# A minibinder against a Bacteroidota RNA 2',3'-cyclic phosphodiesterase

The site on this RNA 2',3'-cyclic phosphodiesterase from Bacteroidota mixed positively charged side chains with exposed aromatic and aliphatic ones. A 64-residue minibinder therefore had to cover nonpolar patches while accommodating the charges between them. All structures and binding outcomes below were computed, not measured.

Target sequence: MKRTFIAVDIIPGESLLRTLSVIRKKLADEKIKWTDTGKMHLTLAFIGDTEEEIIRKIAEEVPQIAAETETFNFSVAGLGVFPGLINPRVLWAGIKNFESLNSLQEKISGFLNTLYIMTRDREFKPHLTLGRIKYLRNTANLESLLTEFREEEFQSVRVKEVIYYESILRPEGPQYIPIITAALKA

Starting binder: SIEERARRLFEEHPELIEFLARSGDFDGIESDYPEYFEGLTWEEKNEFMRELGRLLFEWIRRQQ

Modelled complex:
Amino acid sequence: MKRTFIAVDIIPGESLLRTLSVIRKKLADEKIKWTDTGKMHLTLAFIGDTEEEIIRKIAEEVPQIAAETETFNFSVAGLGVFPGLINPRVLWAGIKNFESLNSLQEKISGFLNTLYIMTRDREFKPHLTLGRIKYLRNTANLESLLTEFREEEFQSVRVKEVIYYESILRPEGPQYIPIITAALKA
Amino acid sequence: SIEERARRLFEEHPELIEFLARSGDFDGIESDYPEYFEGLTWEEKNEFMRELGRLLFEWIRRQQ
Repeated sequence: MKRTFIAVDIIPGESLLRTLSVIRKKLADEKIKWTDTGKMHLTLAFIGDTEEEIIRKIAEEVPQIAAETETFNFSVAGLGVFPGLINPRVLWAGIKNFESLNSLQEKISGFLNTLYIMTRDREFKPHLTLGRIKYLRNTANLESLLTEFREEEFQSVRVKEVIYYESILRPEGPQYIPIITAALKA
Repeated sequence: SIEERARRLFEEHPELIEFLARSGDFDGIESDYPEYFEGLTWEEKNEFMRELGRLLFEWIRRQQ
């Protein structure tokens, strides 16, 4: 049994990196576990505990879905928190212009449903996790950032591949191990 | 029990189960809700994550 999920990686460009630097500086006095910029991703489907035979079926089918899907773009835009300003736990960047990303997610979910893996009951609402909030001394700087960056576009991302990942809980945080990396159609 | 602890997390934070269902951002739960993991061994933390996944999929099926 392995805990698995399907995702696209996000390689931050210059504009997103500058924005992250501004955000991190403004929140420097707060206790936040920032996402490693080398490990940024967007989850398409959480699968969970997966038996070896099912892992093989998923690893076999994901490349076939990817090969039928042309490369596409989406936008990373907007800043938000979960669950909200009263007790924020996750700082995230929003995803916009993601019609093709949603189409890919629907193909993956359709396949997973044939394996009795129900991945979603609500509209797909993707995000990019920027940091996980451990403790805020006060919320004023966060509120200012949310207002400033509510609608700001940070980056366009070109999707060239989809990755089927194993996730392992470690003391230093989740470790992500690619089971298979599948290229989209060029 | 680990099962009861997992149920309590979703009962006390109903917004979380909807967030997970919409986003799939599952692997941050320990970092986001560390109080529910206090006193657990690494084996128990992994069992807790497994139980949360099971409860999420039960919830999704009930919405159908």

The binder met the target through helix 2, helix 3 and the loop between them. Each round edited the best design so far, the incumbent, and edits were carried forward only when they produced a new incumbent. Residues belong to the binder unless marked as the target's.

## Helix 3 and the connecting loop

Round 1 evaluated I to L at position 60, and the resulting binder was predicted to be about as tight as the incumbent. Near the end of helix 3, isoleucine had rested against target M118 and T119, whereas leucine lay against target R120. The two isomers apparently offered equivalent contact with this target loop.

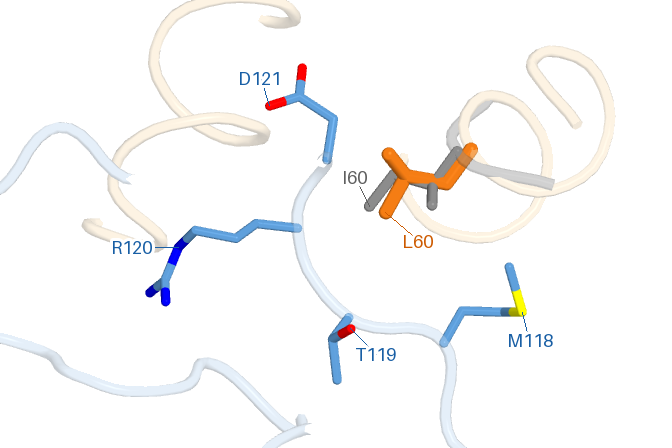
I to L at position 60 beside target M118, T119, R120 and D121, with the old side chain gray, the new one orange and target residues blue. Each close-up shows one of several predicted models, with close polar atoms joined by dashes; the description keeps to bonds found in a majority of the models.

In round 2, K to L at position 45 reduced predicted affinity. The helix 3 lysine had only grazed target L169, and leucine made fuller contact with it. In the loop, however, D25 lost its salt bridge to target R132 and D27 changed partners. The added nonpolar contact brought no net benefit.

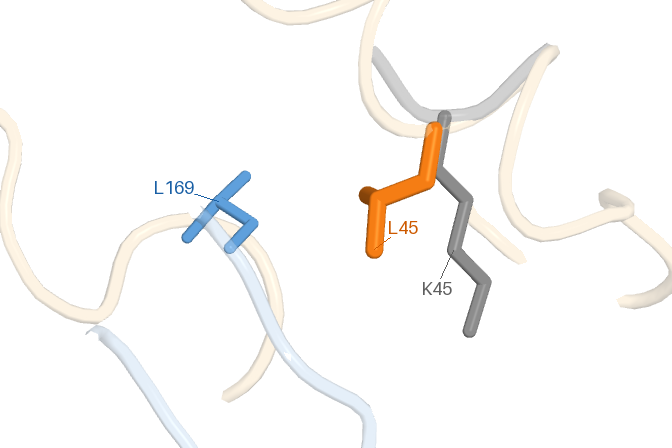
K to L at position 45, with target L169.

Round 3 combined D to E at position 32, F to Y at position 57 and Q to M at position 63, and modeled binding worsened greatly. E32 preserved the loop's contacts with target R89 and R132, while M63 scarcely reached target D121. F57 had covered target F46, I47 and M118, but tyrosine retained only M118. Its hydroxyl may have suited that nonpolar patch poorly, although no edit was isolated.

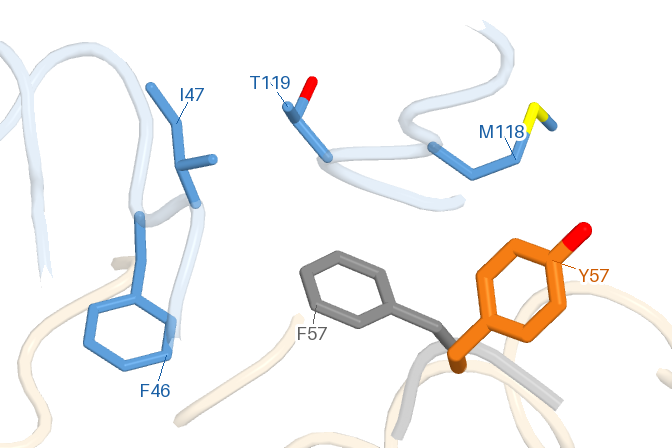
F to Y at position 57, with target F46, I47, M118 and T119.

Round 4 modeled K to A at position 45, which appeared to enhance binding and gave a new incumbent. Alanine, like lysine, made only glancing contact with target L169. D27 gained hydrogen bonds to target R132 and Y176, but similar bonds had formed in round 2, so the contacts did not explain the gain. Together, the two rounds suggested that a small, helix-favoring side chain suited this position.

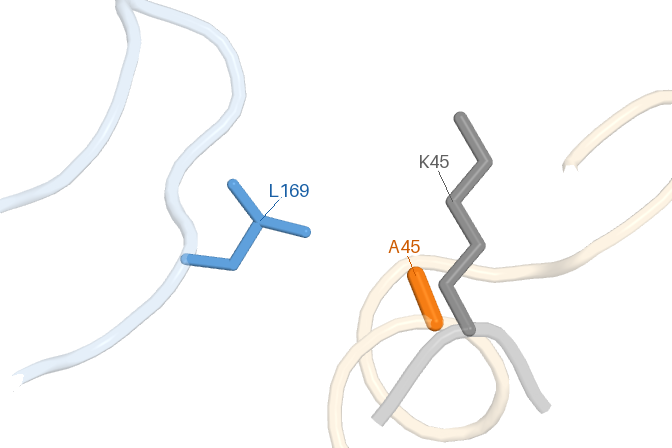
K to A at position 45, with target L169.

Round 5 evaluated D to E at position 32, E to P at position 35 and F to W at position 57, and the binder was predicted to be about as tight as the incumbent. Proline gave up the salt bridge to target R89, while E32 formed one and also paired with target R132. Tryptophan kept the phenylalanine's contacts, reached target T119 and hydrogen-bonded to the backbone of target I47. Gains and losses may have canceled. Since E32 appeared here too, it was a less likely cause of the decline in round 3.

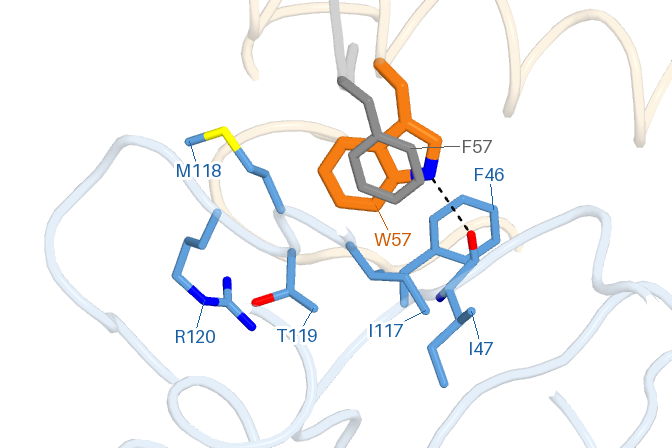
F to W at position 57, with target F46, I47 and residues I117 to R120.

## The connecting loop and helix 2

In round 6, D to Y at position 27 lowered predicted affinity. The loop aspartate had hydrogen-bonded to target H41 and Y176 and, through its backbone, to target R132. Tyrosine lost these bonds and merely brushed target P174 and Y176. A compact hydrogen-bond acceptor apparently fitted better than a ring.

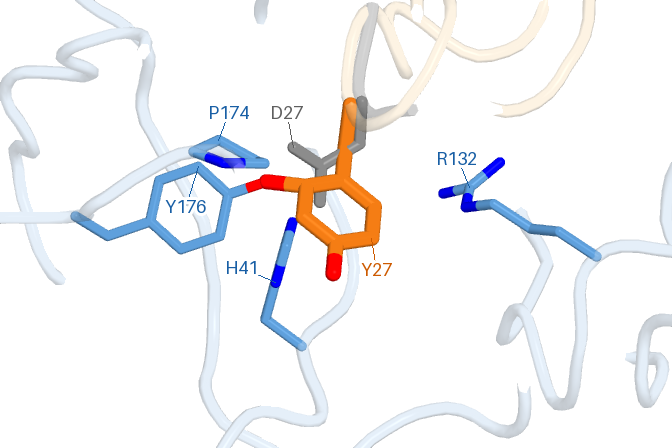
D to Y at position 27, with target H41, R132, P174 and Y176.

Round 7 tested F to M at position 19, and modeled binding worsened. The helix 2 phenylalanine had lain against target F82 and H127, whereas methionine turned to target R89. Neighboring E15 and L16 also lost contact with target F82. A flat, rigid ring probably held the helix against these aromatic residues better than a flexible chain could.

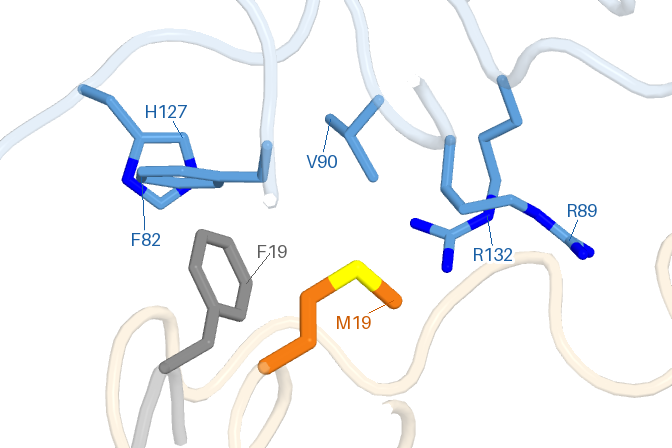
F to M at position 19, with target F82, R89, V90, H127 and R132.

Round 8 modeled A to W at position 21, D to Q at position 27 and D to K at position 32, which together appeared to impair binding severely. The binder shifted on the target. W21 met target F46 but lost the backbone hydrogen bond to target R120, and Q27 exchanged the aspartate's hydrogen bonds for one to target S167. K32 lost the salt bridge to target R132 and brought positive charge near target R89. Repulsion and added bulk were both plausible causes.

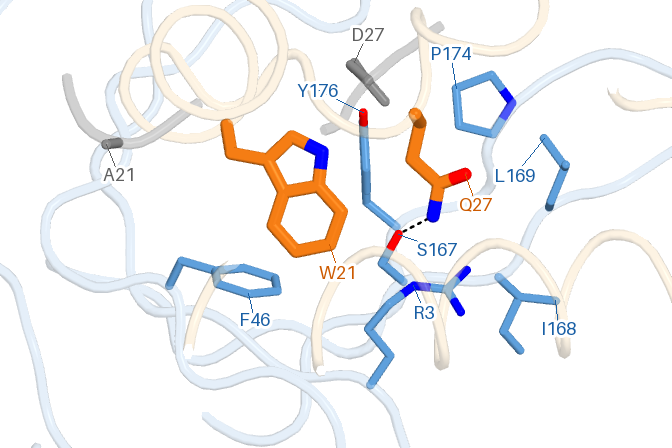
D to Q at position 27 and A to W at position 21, with the old binder laid onto the new pose and target residues including R3, F46, S167, P174 and Y176.

Round 9 evaluated E to K at position 18, and the result was predicted to bind more loosely than the incumbent. The helix 2 glutamate had formed a salt bridge with target R122, while lysine found no stable partner. No other contact changed, which pointed to the value of that charge pair.

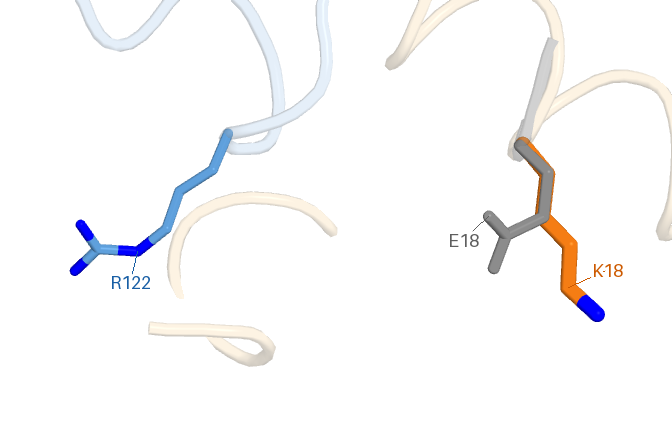
E to K at position 18, with target R122.

## The C-terminal region and the loop

In round 10, Q to V at position 64 was roughly neutral for predicted affinity. Both side chains touched target M118, suggesting that this contact at the chain's end did not depend on polarity.

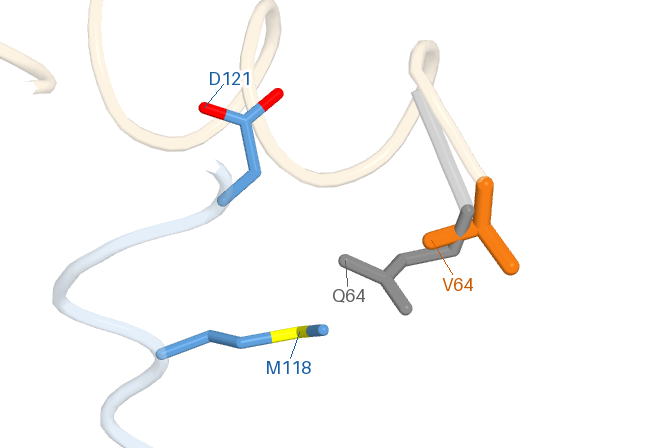
Q to V at position 64, with target M118 and D121.

Round 11 combined G to Y at position 24, D to Y at position 27 and W to Y at position 42, and modeled binding fell sharply. Where the loop glycine had hardly touched the target, Y24 pressed against target T43, F46 and R120. Y27 reached target T35, D36 and K39 but lost the hydrogen bonds to target H41 and Y176. In helix 3, Y42 kept target R170 and P171 but released L169. Y27 had already been unfavorable alone, and the other edits may have deepened the loss.

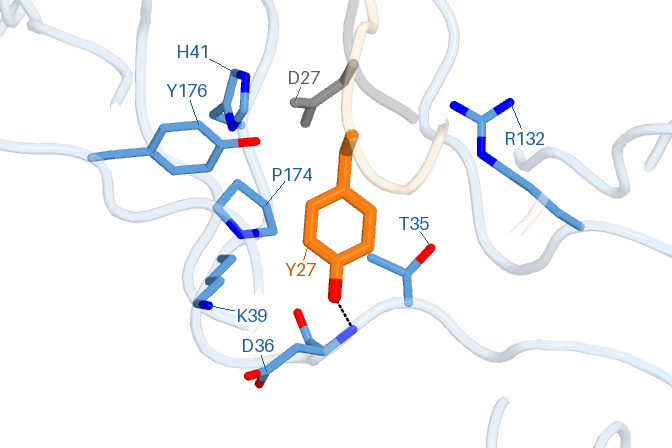
D to Y at position 27, with target residues including T35, D36, K39, H41 and Y176.

Round 12 modeled E to S at position 30, M to L at position 49 and Q to G at position 64, which appeared to weaken binding greatly. S30 still touched target L169, and L49 added that residue to its contact with target R3. G64 lost target M118, and the D27 backbone bond to target R132 disappeared. These modest changes did not readily explain so large a decline, though removing an acid near a basic surface may have contributed.

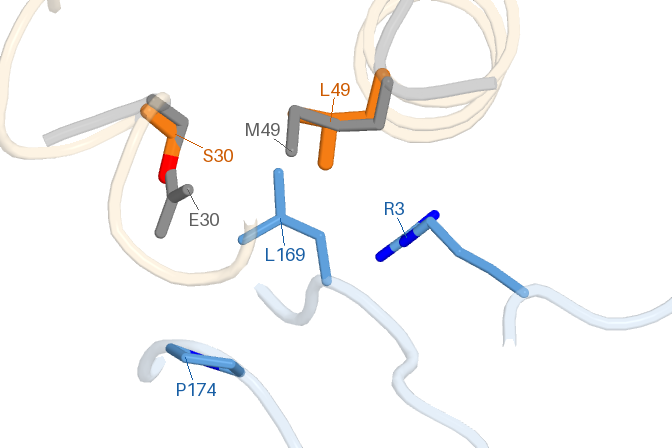
M to L at position 49 and E to S at position 30, with target R3, L169 and P174.

Round 13 evaluated F to Y at position 26, and the binder was predicted to be looser than the incumbent. The loop residue kept its contact with target F46 and additionally reached target R3. The contacts offered no clear cause, but the hydroxyl may have been partly buried without a hydrogen-bond partner.

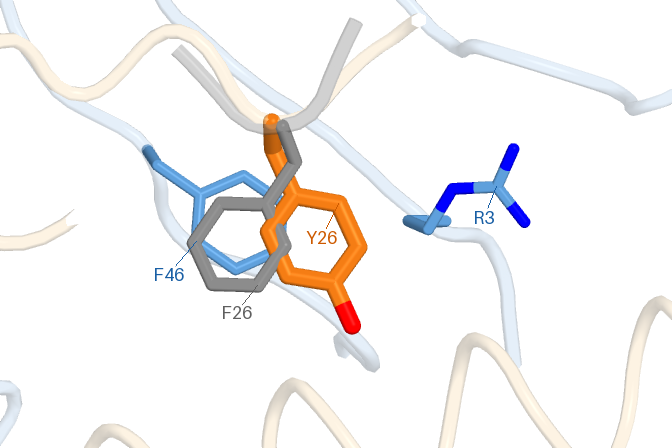
F to Y at position 26, with target R3 and F46.

In round 14, R to Y at position 61 left predicted affinity about the same. The helix 3 arginine had only skimmed target Y116, and tyrosine made no lasting contact, as expected of a peripheral position.

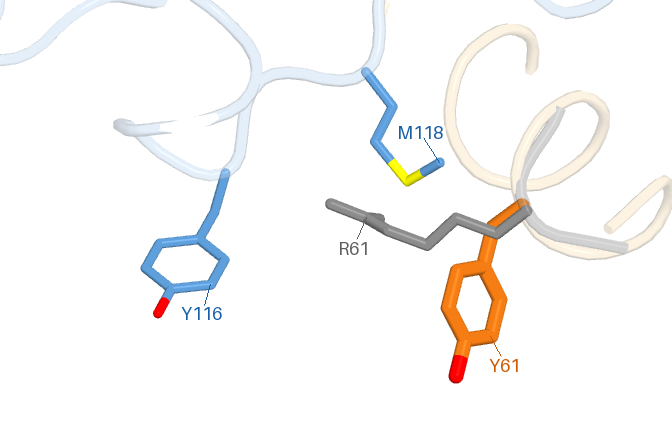
R to Y at position 61, with target Y116 and M118.

## The two helices and the loop between them

Round 15 combined R to S at position 22, L to F at position 56 and I to L at position 60, and modeled binding improved, giving a new incumbent. Serine kept the arginine's contacts, including backbone hydrogen bonds to target R120 and K125, while removing positive charge from a basic neighborhood. F56 lightly touched target T119, where leucine had made no consistent contact. L60 added target T119 to its contacts with target M118, R120 and D121. Relief of repulsion was plausible, and L60 alone had been neutral in an earlier background, but no single edit could be credited.

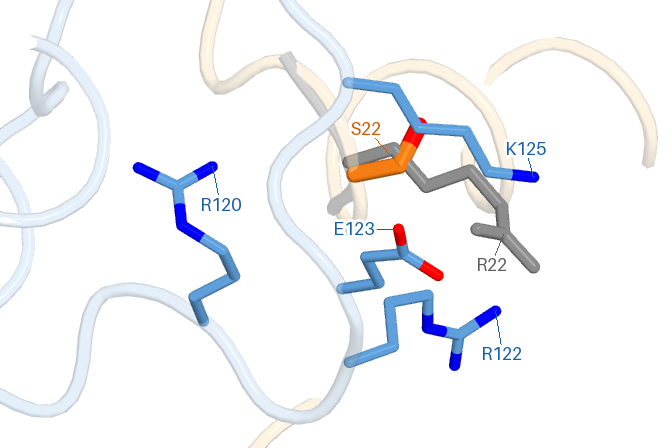
R to S at position 22, with target R120, R122, E123 and K125.

Round 16 modeled A to Q at position 21, which appeared to impair binding. Alanine had sat against target R122. Glutamine kept that contact and added a hydrogen bond to target D121 and a backbone one to target R122. However, S22 lost contact with target R122, and D32 with target R132. As with tryptophan in round 8, a larger side chain may have disturbed the fit of helix 2.

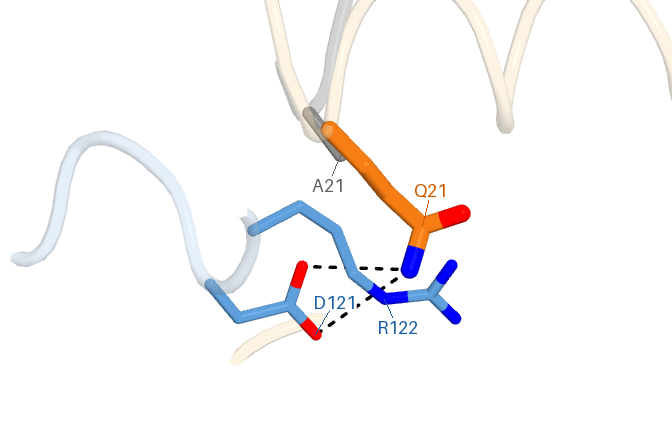
A to Q at position 21, with target D121 and R122.

Round 17 evaluated E to L at position 18, E to F at position 30 and E to I at position 35, and the binder was predicted to be far looser than the incumbent. L18 and I35 lost their salt bridges to target R122 and R89 and found no replacements. F30 touched target L169, as glutamate had. Removing three acids probably weakened attraction to this basic site, consistent with round 9.

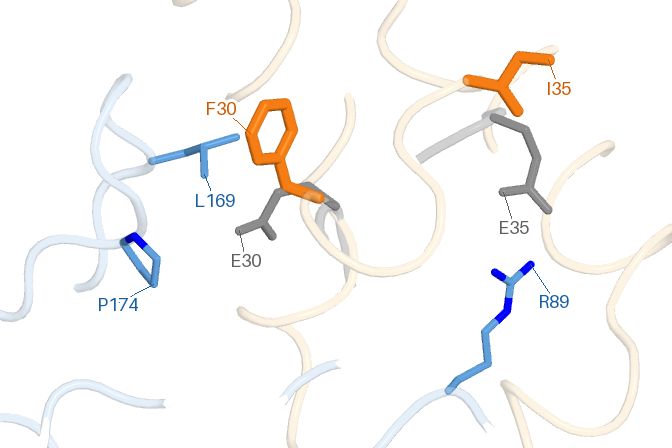
E to F at position 30 and E to I at position 35, with target R89, L169 and P174.

In round 18, S to E at position 31 was roughly neutral for predicted affinity. The loop serine had hydrogen-bonded to target K134 through both side chain and backbone. Glutamate kept the backbone bond and formed salt bridges with target K33 and K134. The cost of stripping water from these charges may have offset their attraction.

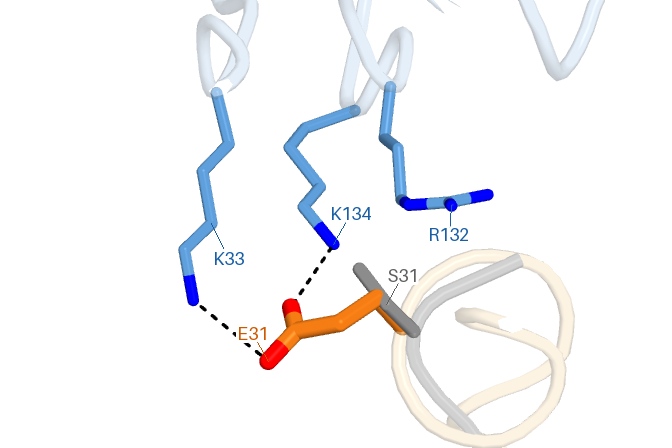
S to E at position 31, with target K33, R132 and K134.

## What the target favors

The best design came from round 15 and carried S22, A45, F56 and L60. It was predicted to bind far better than the starting binder, with a confidently modeled interface.

Final binder: SIEERARRLFEEHPELIEFLASSGDFDGIESDYPEYFEGLTWEEANEFMRELGRLFFEWLRRQQ

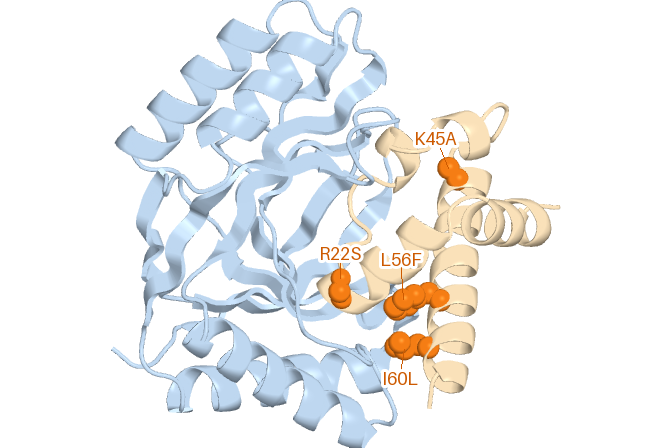
The whole final complex, with the target pale blue, the binder pale orange and side chains that differ from the start shown as orange spheres.

The predictions favored acids and hydrogen-bond acceptors facing the target's basic and polar residues. The clearest cases were E18 against target R122 and D27 near target R132 and Y176. Combined edits also supported an acid at position 32 and, less directly, at positions 30 and 35.

Aromatic side chains covered the nonpolar patches: F19 on target F82 and H127, F26 on target F46, W42 on target L169 to P171, and F57 on target F46 and I47. Small residues were favored at positions 21 and 45, and serine sufficed at position 22, whose hydrogen bonds came from the backbone. Positions 31, 60, 61 and 64 tolerated the single edits tried.

The predictions argued against lysine in place of interface acids, bulk at positions 21 and 27, methionine at position 19, and tyrosine at position 26 and possibly 57. Extra contacts alone did not reliably improve predicted binding.